# Mutating a minibinder against Paenibacillus acyl carrier protein

The target is acyl carrier protein from Paenibacillus.

Target sequence: MQISRLEQLQQLMVDKLKLQDVPELSPTMHLHDDLGIDSVMLLQLIVHIEEDLSLIVPEDELDPSIFVTVQSLIEFMNTLEPRTVHVSNS

Starting binder: SEREEELRKIFRELQKLLNALIEKLKSFPMDGALDLIIQLYRIRKPLKKFKKAIEEGDKEAAKKILKKLIKYFAKAIELLEELLKEEEQ

Predicted structure:
């Protein structure tokens, strides 16, 4: 029914990064060492998270530690606001 | 106008620079280049907004965004210089 962040991330890797035979993701996997994501692929992945998942990626909150493991990336994604939802408390 | 054409020329040069920096990313392993990758991501959205502001004729927005882009590109170049120095050692 609803797709988890883990499943969404796996789908992006398959559909947008052209990674072959992406395994079922586990939290401890390293993006580069275990999944083969390189520098350009990481840049593309960040763009696709924002554009294809419709998430607001706050540029000021980006830090290298986010992009080490599947877990660190998922935890970051879980903090993001959907682009179609406003929290406007004046 | 001549100012709009100058802004369009500036956009094309900034796009070329971004593309060259992205191409240079291929020379570095991801683990060592995370700061540069993040900085190049930060450039993409303002660059798109710069193009849109020029196309809409909003010169004030375009100039404001251009000032931001100059700072962002300067930081990206600093990060690349740091990577190049580390690679030589």

All structures and binding effects here are computational predictions, not experimental measurements.

## M30Y, D31Y, Y41F and E56D

The predicted effect of these second-helix mutations is improved engagement relative to the starting binder. Y30 keeps most of methionine's packing, trading a backbone hydrogen bond to target S39 for one to the backbone of target F67. Y31 replaces a like-charge encounter with target D33 by a hydrogen bond and packing, plausibly relieving repulsion. F41 keeps its hydrophobic neighbors but gives up the hydrogen bond to target E50, while D56 makes no lasting contact. No mutation can be credited alone, and all four enter the working design.

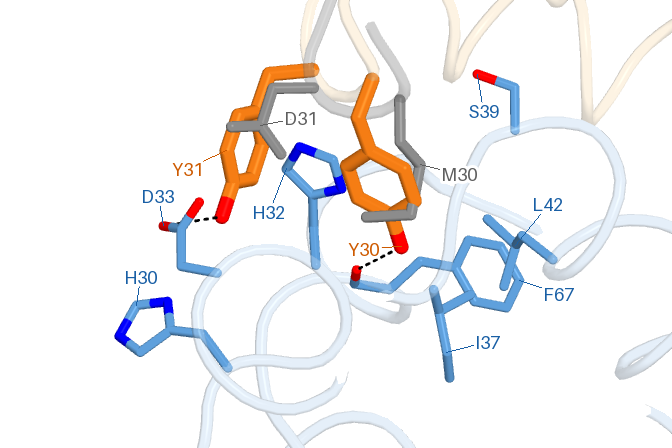
M30Y and D31Y near target H32, D33 and F67, with old side chains gray, new ones orange and target residues blue. Here and below, any dashes link polar atoms that lie close in one sampled model; only those that persist from model to model count as bonds in the text.

## L34K, L40D and F41Y

Predicted affinity following these mutations turns out far lower. No reliable pose emerges, so the new contacts are unknown. Charges replace binder L34, which rested on target P64, and L40, which grazed target L43. They are likelier culprits than Y41, which the starting binder accommodated.

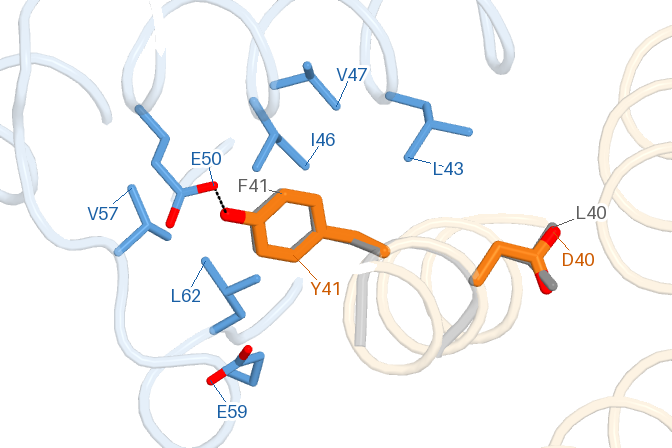
F41Y and L40D near target L43, I46, V47 and E50.

## P46G

P46G, compared with the working design, produces tighter predicted binding. Neither residue holds a contact with the target, but binder K45 gains packing on target E50, and binder K49 gains a salt bridge to target E59. Removing a proline may let the second helix position these lysines better. G46 is carried forward.

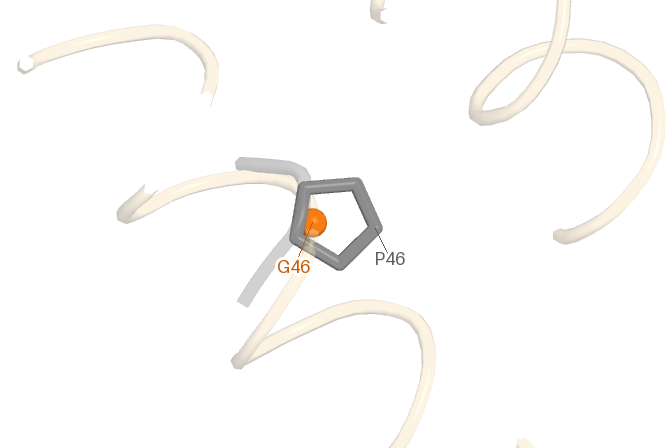
P46G, with no target residue close enough to draw.

## F28I, Y31W and R42K

If these mutations are introduced, binding is expected to weaken. Loop residue I28 gains a backbone hydrogen bond to target S39. However, W31, now against target H32 and V68, loses the bond to target D33, and K42 loses arginine's bond to the target E59 backbone. Binder K45 also loses its salt bridge to E59. These polar losses may outweigh the gains.

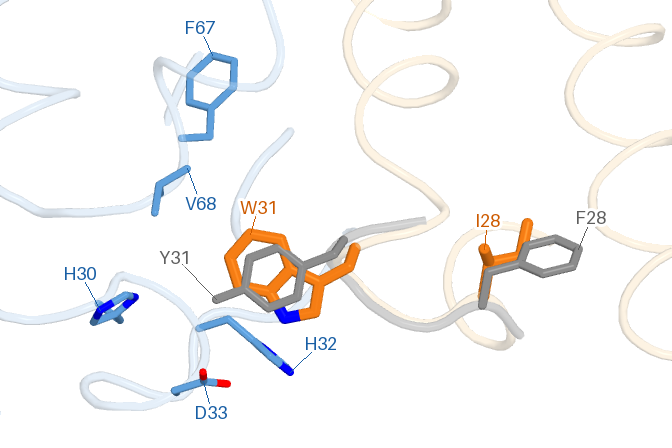
Y31W and F28I, with target H32, D33 and V68.

## A33V, I37V, I38K and F41N

The modelled effect of this set is reduced engagement. Binder I38 lay against target L62, D63, P64 and F67, whereas K38 reaches only D60 and L62. N41 loses phenylalanine's contacts with target I46, V47 and V57. V37 loses target S39, which V33, like alanine, only brushes. Polar side chains at 38 and 41 probably cover this hydrophobic surface poorly.

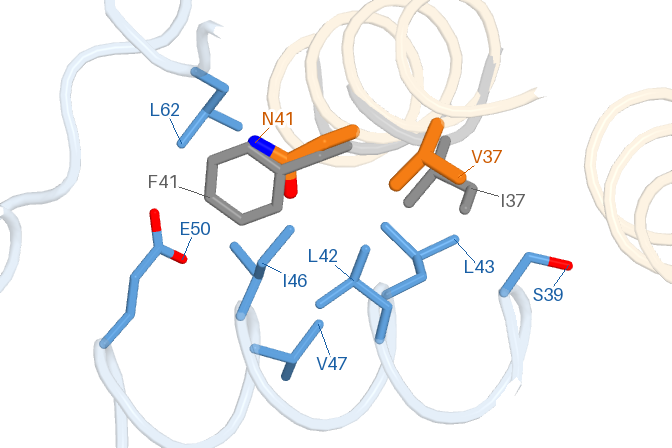
F41N and I37V near target L42, L43, I46 and L62.

## L25M, F28H, Y30M and L34A

Computed affinity following these substitutions turns out much lower. M30 regains a backbone hydrogen bond to target S39 but lacks tyrosine's packing, and binder Y31 loses target D33. In the first helix, M25 shifts from target S39 to V40. H28 makes no stable contact, while A34 still meets target P64. Methionine packed well at 30 in the starting binder, so the combination may be disturbing this end of the interface.

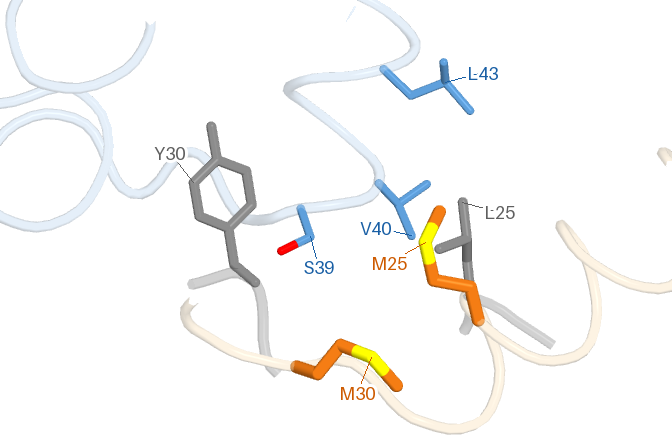
Y30M and L25M near target S39, V40 and L43, with the old binder laid onto the new pose.

## I70Q

I70Q produces predicted binding about equivalent to the working design's. This third-helix position has no persistent target contact with either side chain, which probably explains the indifference. The mutation is not kept.

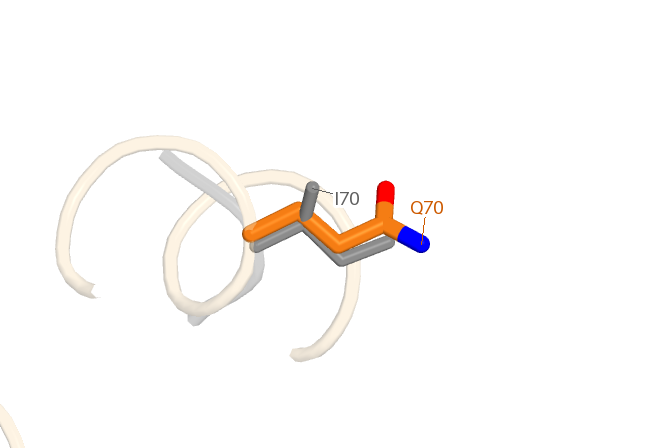
I70Q, with no target residue within drawing range.

## L25D, R42Q, R44M and K48R

With these mutations, binding is predicted to weaken sharply. D25 hydrogen-bonds to target S39 where leucine packed. M44 moves from target V47 to L43 and loses the salt bridge to target E51. Q42 and R48 preserve their predecessors' contacts, but binder I38, F41 and K45 each lose some. A charge at 25 may be costly, though it is not tested alone.

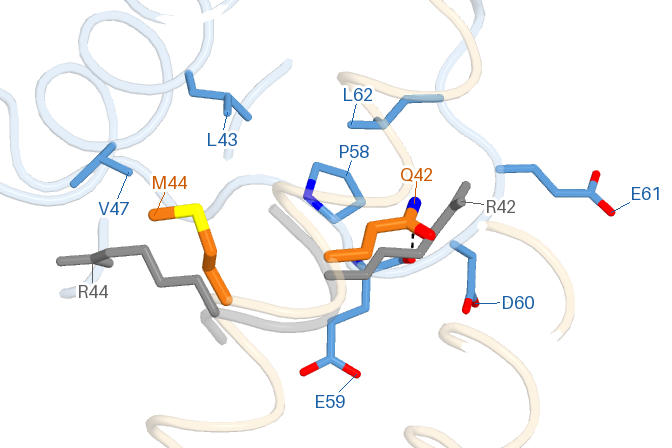
R42Q and R44M near target L43, V47 and E59.

## I37F

The predicted effect of I37F is reduced engagement. The ring retains target L42 and L43 and exchanges S39 for F67. Farther along the binder helix, F41 loses target V47, K45 its packing on target E50, and K48 its salt bridge to target E51. The extra bulk seems to nudge the helix away from these partners.

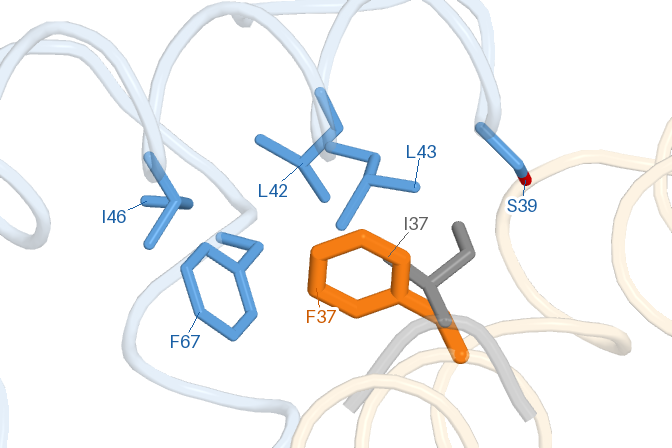
I37F among target L42, L43 and F67.

## L25N, L34R and K45S

Modelled affinity after these mutations is far lower. Binder K45 formed salt bridges with target E50 and E59 and hydrogen-bonded to the target V57 backbone; short, neutral serine scarcely reaches the glutamates. N25 only skims target S39, where leucine packed. R34 adds a hydrogen bond to the target P64 backbone, apparently too little to compensate.

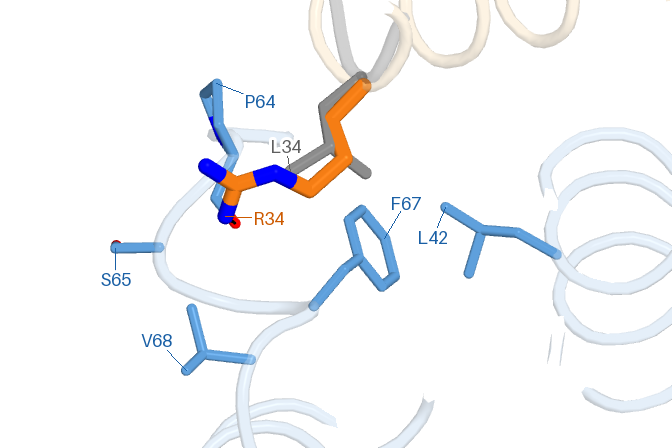
L34R beside target P64 and F67.

## I22E, Y31D, A33L and D35F

This combination produces much looser predicted binding than the working design. D31 again puts a negative charge beside target D33, replacing tyrosine's hydrogen bond and packing. E22 keeps target L43 but loses V40, both poor partners for a carboxylate. L33 remains marginal at target S39, and F35 gains packing on target P64. The two acids plausibly account for the decline.

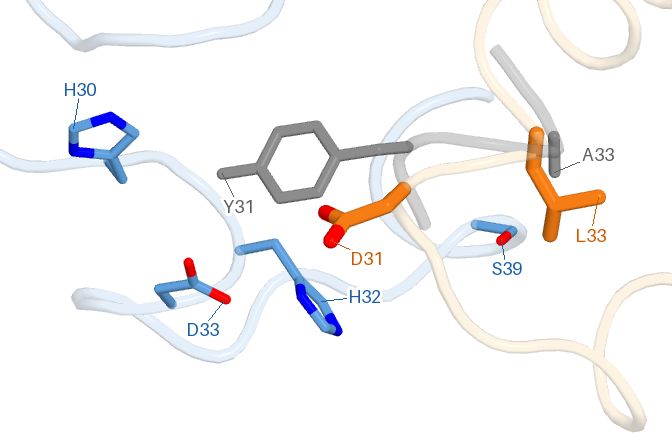
Y31D and A33L, with target H32, D33 and S39.

## K48R

If K48R is introduced alone, binding is expected to stay about the same. Either cation forms a salt bridge with target E51, suggesting that charge matters more than shape here. The working design keeps lysine.

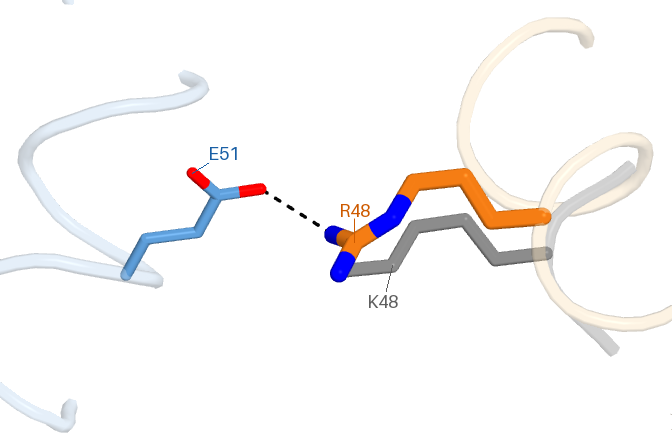
K48R beside target E51.

## Y30H, Y31A, R42K and R44N

The computed effect of these mutations is greatly reduced engagement. H30 loses target I37 and the hydrogen bond to the target F67 backbone, and A31 loses hold of target H32 and D33. K42 again lacks the backbone bond to target E59, while N44 hardly reaches target V47 and no longer pairs with E51. Shortening all four side chains probably removes too much contact.

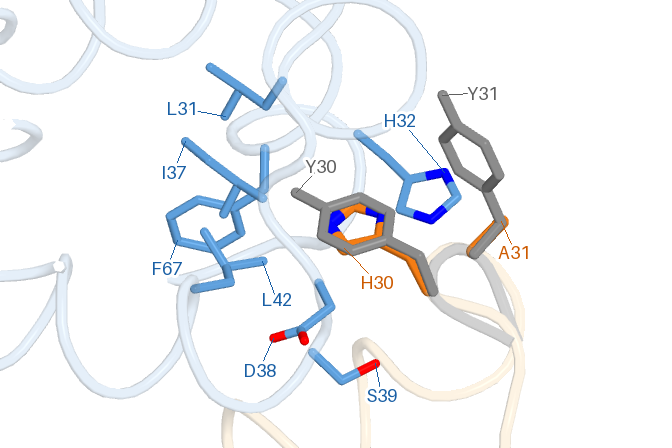
Y30H and Y31A near target H32, I37 and F67.

## I37T, R44H and K48R

Predicted affinity following these mutations turns out higher. T37, compact and branched like isoleucine, retains target L42 and L43 while losing S39. H44 keeps target V47 but gives up the salt bridge to E51. R48 now pairs with both target E50 and E51, despite the like charge of target R83 nearby. Because K48R alone changed little, the gain presumably needs T37, H44 or the combination. All three join the working design.

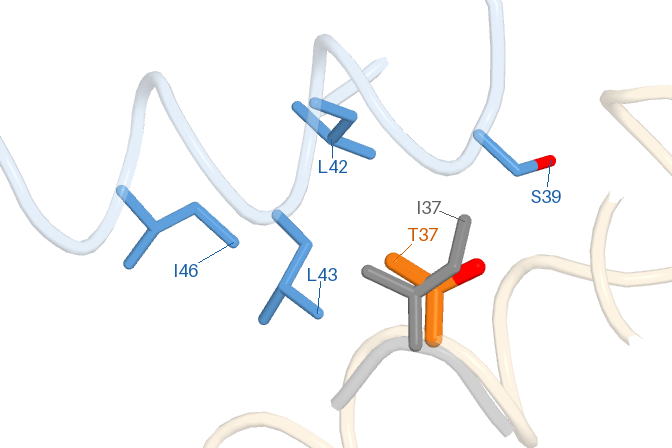
I37T near target S39, L42 and L43.

## L34H

L34H produces looser modelled binding than the working design. Histidine keeps leucine's contact with target P64 and adds target F67, so the contacts do not explain the decline. A polar ring may simply suit this nonpolar patch less well.

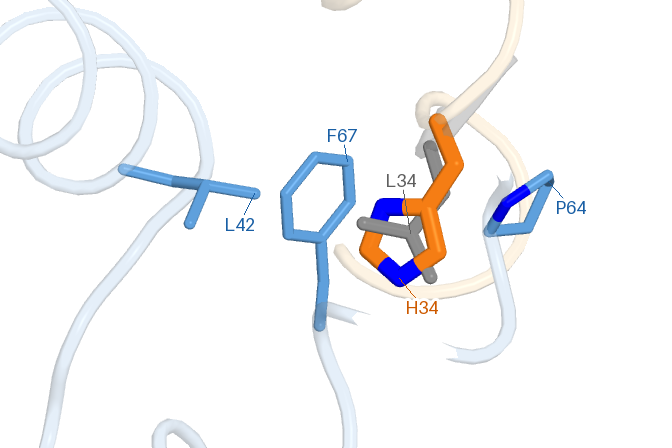
L34H beside target P64 and F67.

## L25K, Y30F and D35E

With these mutations, binding is expected to weaken greatly. Lacking the hydroxyl, F30 loses the hydrogen bond to the target F67 backbone, and its packing shifts from target I37 to S39. K25 loses its footing on target S39, while binder I22 and K26 lose target L43 and V40, respectively. E35, like aspartate, only grazes target P64. Both the missing hydroxyl and a loosened first helix may contribute.

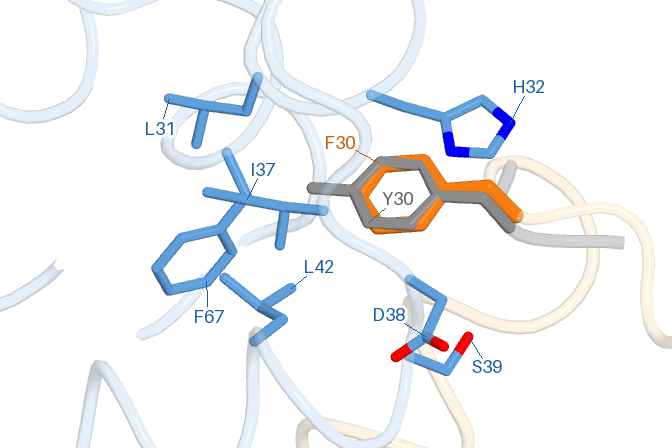
Y30F near target I37, S39 and F67.

## The final design

The best design carries M30Y, D31Y, I37T, Y41F, R44H, P46G, K48R and E56D. It is predicted to bind far better than the starting binder, with a confidently modelled interface.

Final sequence: SEREEELRKIFRELQKLLNALIEKLKSFPYYGALDLTIQLFRIHKGLRKFKKAIEDGDKEAAKKILKKLIKYFAKAIELLEELLKEEEQ

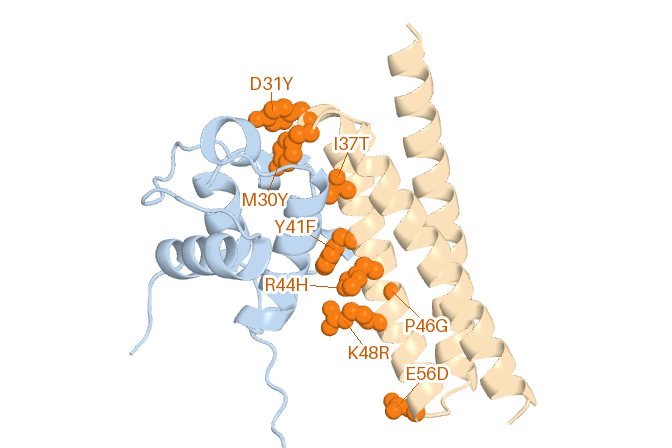
The final complex, with the target pale blue, the binder pale orange and side chains that differ from the start as orange spheres.

## What this target wants from a binder

The predictions favor a hydrophobic center on the binder's second helix: L34 on target P64, I38 against target L62, P64 and F67, and F41 among target L43, I46, V47, V57 and L62. Binder position 37 suits a compact side chain such as threonine, rather than a bulky ring.

At one end, they favor tyrosines at binder 30 and 31, which combine packing with hydrogen bonds to the target F67 backbone and D33. Hydrophobic I22 and L25 on the first helix cover target S39, V40 and L43. At the other end, binder K45, R48 and K49 complement target E50, E51 and E59, with R42 bonding to the E59 backbone and H44 resting on target V47.

The predictions disfavor proline at binder 46, acids at 22 and 31, polar replacements at 25, 34 and 38, and short polar residues at 41 and 45. Most of these preferences come from grouped mutations, so they are less certain than the individually tested ones at 34, 37 and 46.